Varying a minibinder against a bacterial dUTPase

The target is deoxyuridine 5'-triphosphate nucleotidohydrolase from Syntrophus aciditrophicus.

Target sequence: MTGIRISVQTLPHFEGLSLPRYMSEHAAGMDICAAVADEVVILPGERALIPTGIAIALPEGFEAQIRPRSGLALKHGVTLVNAPGTIDADYRGEIGVLLINHGNDPFVVARGSRVAQMVIAPVCRVAWSESGSLETTTRGDGGFGHTDES

Starting minibinder: MLERVYKKYDLDPSLQRLVKALFEWGIRIRRKHPGMTIEEIAQKVISFFMKAGLGKKYDEETYYQIFKTLLEND

Every structure and binding effect here is computed rather than measured.

Does L18Y+E24N+R28E compromise binding? On the binder's second helix, L18 grazes target E39 and V41, and E24 grazes target L43. Binder R28 lies against target L43, hydrogen-bonds to the P44 backbone and forms a salt bridge with E46. Yes, predicted binding is badly compromised, so the start remains the running best. No reliable pose emerges, though a glutamate at 28 may repel target E46.

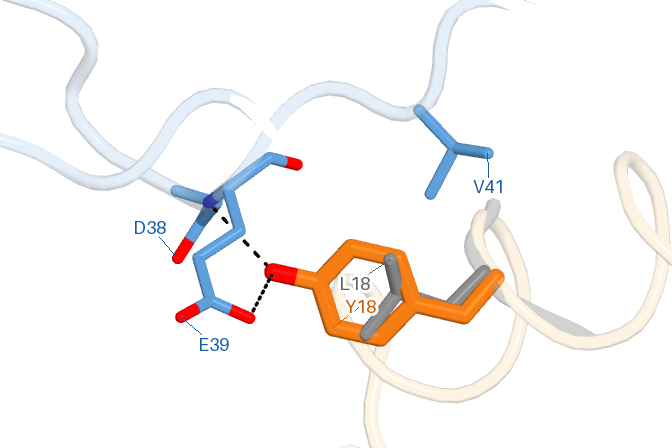
L18Y near target D38, E39 and V41, with the old side chain gray, the new one orange and target residues blue. Each close-up shows one of several predicted models, with close polar atoms joined by dashes; the text goes by what most predictions agree on, which may be fewer bonds.

How would you characterise the effect of F48A+L54Q? Binder F48, on the third helix, rests on target P106 and V108, while the binder's loop residue L54 meets target E39 and V108. The prediction is very unfavourable. The complex cannot be placed with confidence, plausibly because both changes remove hydrophobic cover from target V108.

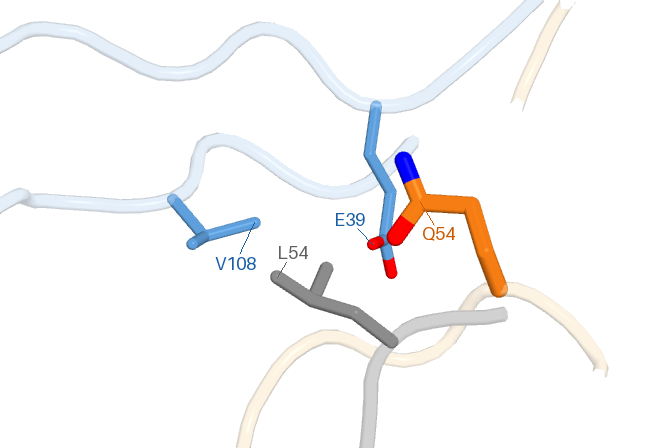
L54Q beside target E39 and V108.

With R17Y+W25F+R28F, would the binder hold on more firmly? Along its second helix, R17 and R28 pair with target D38 and E46 respectively, and W25 covers target L43 and P106. No, it is expected to hold less firmly. The pose is uncertain, but losing both charge pairs and shrinking the ring at 25 could each contribute.

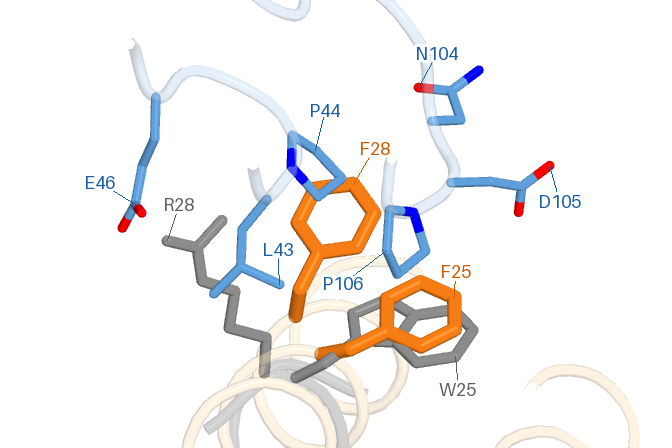
W25F+R28F with target L43, P44, E46 and N104 to P106.

Does R17P+E24R+W25F weaken binding? These binder positions supply the salt bridge to target D38, a light touch on L43 and the ring over L43 and P106. Yes, modelled binding weakens, and no dependable pose results. Proline cannot keep the salt bridge and may also distort the helix.

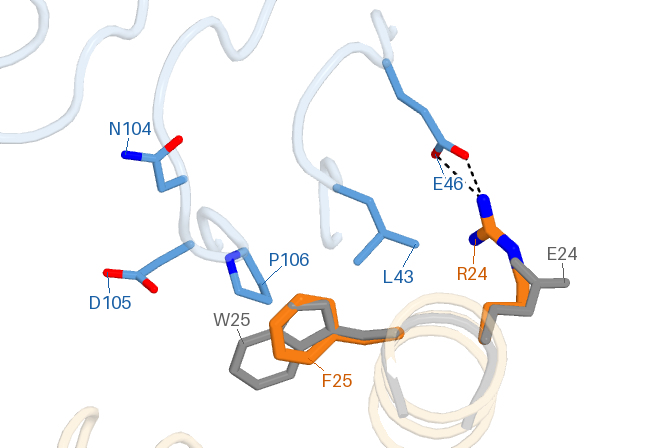
W25F+E24R with target L43, E46 and N104 to P106.

What is the effect of L22V+R28Q+L54V? Binder L22 touches target P106, R28 engages target L43, P44 and E46, and L54 meets target E39 and V108. It is very favourable: predicted binding improves greatly, and this variant becomes the running best. Binder Q28 keeps only the hydrogen bond to the target's P44 backbone, and the valines contribute little contact. Binder R17 gains a salt bridge to target E39 and W25 spreads onto target P44 and D105, while S14 loses its packing against target D38 and F48 leaves target V108. The binder may settle better overall, but no single change can be credited.

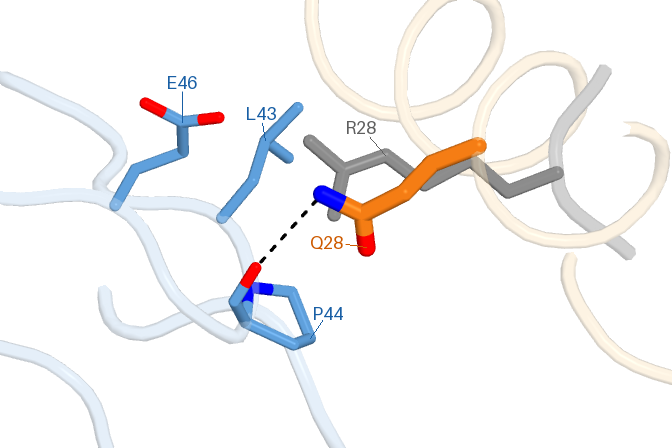
R28Q beside target L43, P44 and E46.

Would S14R+V22L+V54L give a firmer grip? Binder S14, on the second helix, and V54 only brush target E39, and V22 has no lasting contact. Yes, the modelled grip is firmer, making the running best the start plus S14R+R28Q. Binder R14 lies along target D38 and pairs with E39, L22 meets target V41, and L54 covers target E39 and V108, where binder F48 also returns. Charge pairing and restored hydrophobic packing may both help.

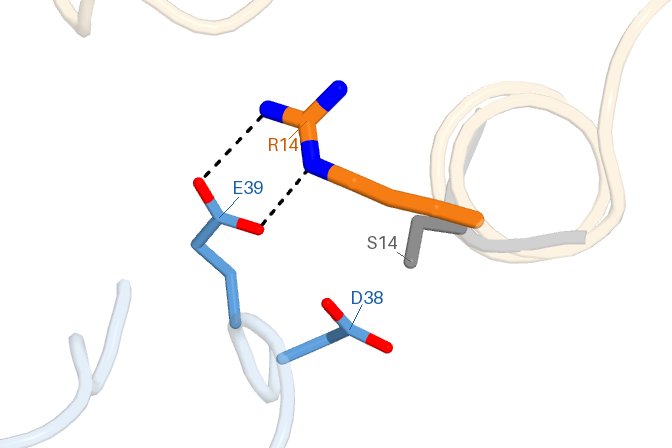
S14R near target D38 and E39, with the old binder laid onto the new pose.

Is binding compromised by L18K+E24M+F48L? Binder L18 skims target E39 and V41, E24 skims target L43, and F48 sits on target P106 and V108. Yes, predicted binding falls steeply. Without a trustworthy pose the cause is unclear, though leucine may replace the broad aromatic face at 48 poorly.

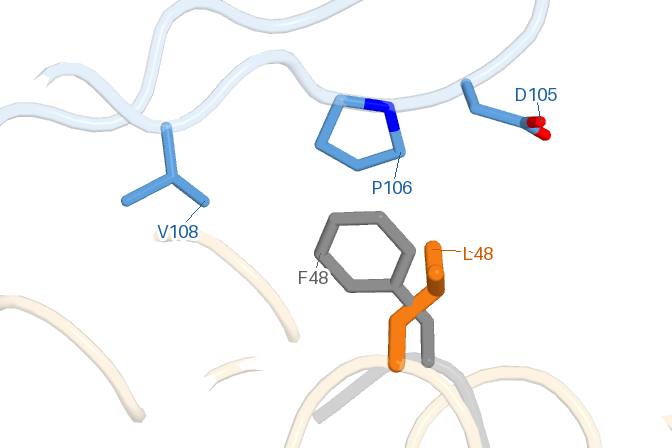
F48L near target D105, P106 and V108, with the variant laid onto the earlier design's pose.

How does R17L+L54F affect binding? Binder R17 pairs with target D38, and L54 lies against target E39 and V108. Computed binding suffers greatly. Binder L17 makes no stable contact, whereas F54 keeps both partners. Binder L22 shifts from target V41 to P106, and Q28 reaches target L43. The lost salt bridge is a likely cost, though extra bulk at 54 may matter too.

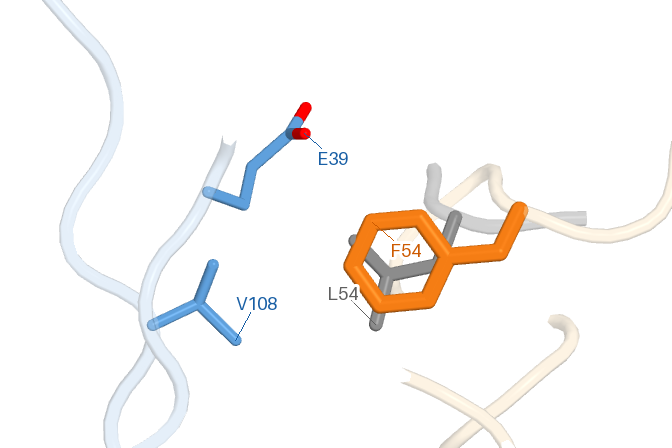
L54F beside target E39 and V108.

With R14V+F48Y+L54S, would the binder hold more tightly? Its R14 engages target D38 and E39, F48 covers target P106 and V108, and L54 meets target E39 and V108. No, the predicted hold is far looser, with no convincing pose. Losing a positive charge, adding a hydroxyl near nonpolar surface and removing a hydrophobic side chain could all hurt.

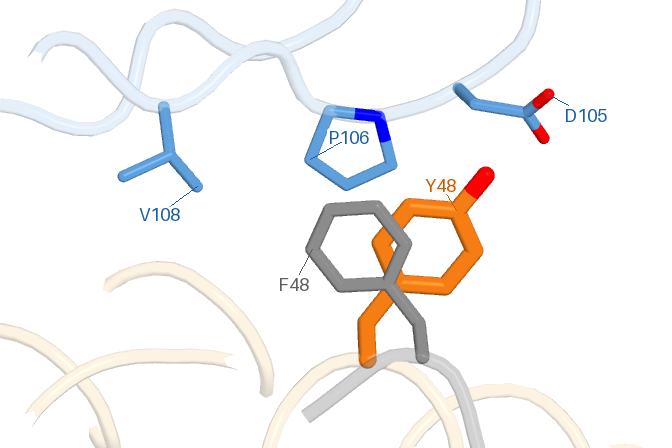
F48Y near target D105, P106 and V108.

Does L18N+I46A impair binding? Binder L18 grazes target E39 and V41, while I46, on the third helix, has no regular target contact. It doesn't: predicted binding strengthens, and both changes join the running best. Binder N18 rests against target E39 and hydrogen-bonds to it, while A46 stays out of contact. Binder R14 adds a salt bridge to target D38, and L54 reaches target V41. A small hydrogen-bond donor plausibly suits this acidic loop, although I46A could help indirectly.

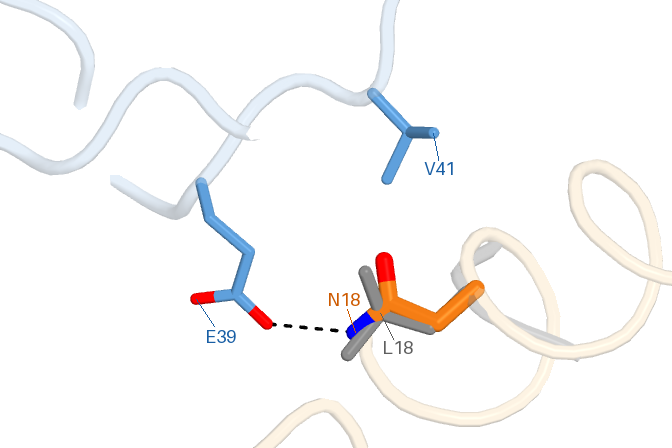
L18N beside target E39 and V41.

How would you describe the effect of R14H+Q28Y? Binder R14 now pairs with both target D38 and E39, and Q28 bonds to the target's P44 backbone. The predicted effect is unfavourable. Binder H14 touches both acids and hydrogen-bonds to E39, but forms no salt bridge. Binder Y28 meets target P44 and N104, and both it and W25 hydrogen-bond to N104. These bonds apparently fail to repay the losses, which include W25's contact with target L43.

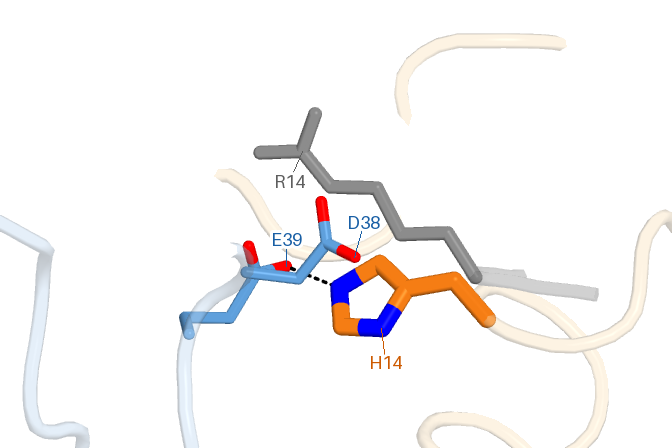
R14H beside target D38 and E39.

Would G35D+Q43K+T69L make the binder hold on more firmly? These residues sit in a binder loop, the third helix and the fourth helix, none in sustained contact with the target. No, it is expected to hold about as firmly as before, and the changes are not kept. The new side chains also stay clear of the target, which probably explains the result.

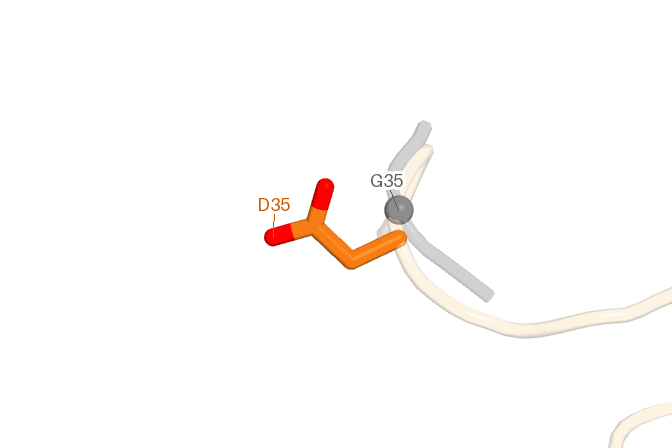
G35D, with no target residue close enough to be drawn.

Does W25E+F48I compromise binding? Binder W25 spans target L43, P44 and P106, and F48 also leans on P106. Yes, modelled binding is severely compromised, and no reliable pose remains. Aromatic rings often stack well against proline, so removing both may strip this patch of its support.

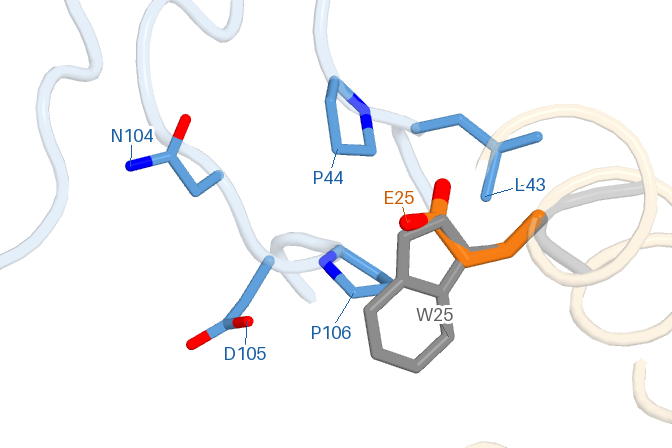
W25E near target L43, P44 and N104 to P106, with the variant laid onto the earlier design's pose.

What does R14F+A21I+W25F do to binding? Binder R14 bridges target D38 and E39, A21 on the same helix meets target V41, and W25 covers target L43, P44 and P106. Predicted binding suffers heavily. Binder F14 merely rests on target E39, although I21 adds target L43 and F25 adds target D105. The lost salt bridges may outweigh that extra packing.

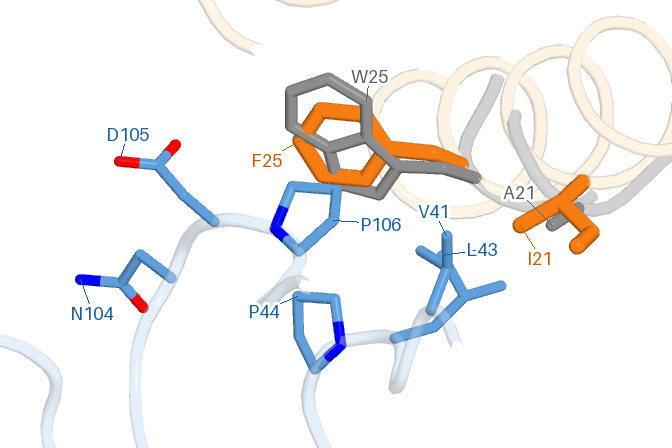
W25F+A21I with target V41, L43, P44 and N104 to P106.

Would the grip be firmer with R17M+A21K+L22F? Binder R17 pairs with target D38, A21 sits on target V41, and L22 brushes target V41 and P106. No, the computed grip is less firm. Binder K21 adds target L43 and a salt bridge to E46, and F22 settles onto target V41 and P106. However, binder M17 loses target D38 and L54 leaves target V41 and V108, which may cost more than is gained.

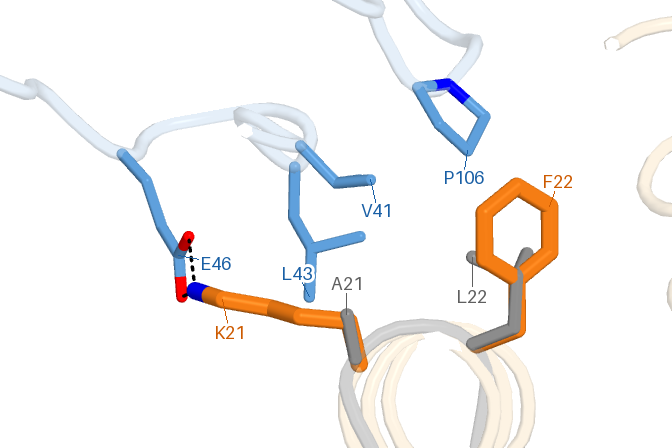
A21K+L22F with target V41, L43, E46 and P106.

Does R14N+L22I+Q28F harm binding? Binder R14 pairs with target D38 and E39, L22 lightly touches target V41 and P106, and Q28 bonds to the target's P44 backbone. Yes, predicted binding is much weaker. Binder N14 trades the salt bridges for a hydrogen bond to target E39, I22 meets target P106, F28 finds no steady partner, and W25 leaves target L43. The missing charge and backbone bond are likely causes.

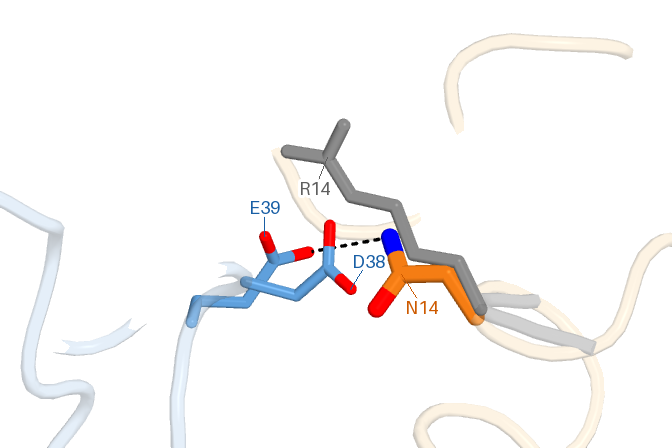
R14N beside target D38 and E39.

How would you characterise R14K+F48L? Binder R14 forms salt bridges with target D38 and E39, and F48 rests on target P106. The prediction is very unfavourable. Both replacements keep those partners, so their contacts alone do not explain it. Binder Q28 loses its bond to target P44 and N18 its packing against target E39, suggesting a subtle shift in fit.

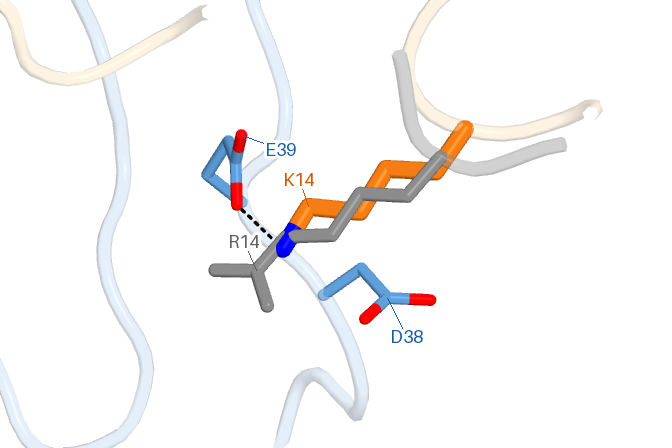
R14K beside target D38 and E39.

The best design overall carries S14R+L18N+R28Q+I46A. It has a confidently modelled interface and is predicted to bind far better than the start.

Its sequence: MLERVYKKYDLDPRLQRNVKALFEWGIQIRRKHPGMTIEEIAQKVASFFMKAGLGKKYDEETYYQIFKTLLEND

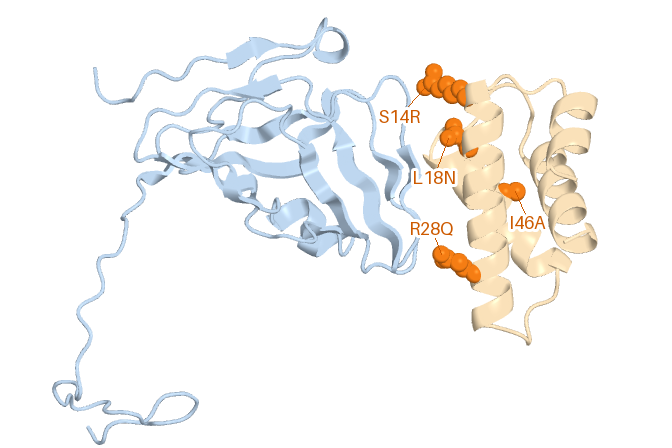
The whole final complex, with the target pale blue, the binder pale orange and side chains that differ from the start as orange spheres.

Against the target's acidic D38 and E39, the predictions favour arginines at binder positions 14 and 17 and a small hydrogen-bond donor, asparagine, at 18. Over the target's nonpolar V41, L43, P44, P106 and V108, they favour the binder's small A21, aromatic W25 and F48, and aliphatic L54. At binder position 28 they favour glutamine bonding to the target's P44 backbone, while a salt bridge to target E46 appears dispensable.

The predictions argue against replacing either arginine, W25 or F48, even with similar residues, and against an acidic or aromatic side chain at 28. Because every variant combines changes, these preferences are inferred from recurring patterns, and none is isolated.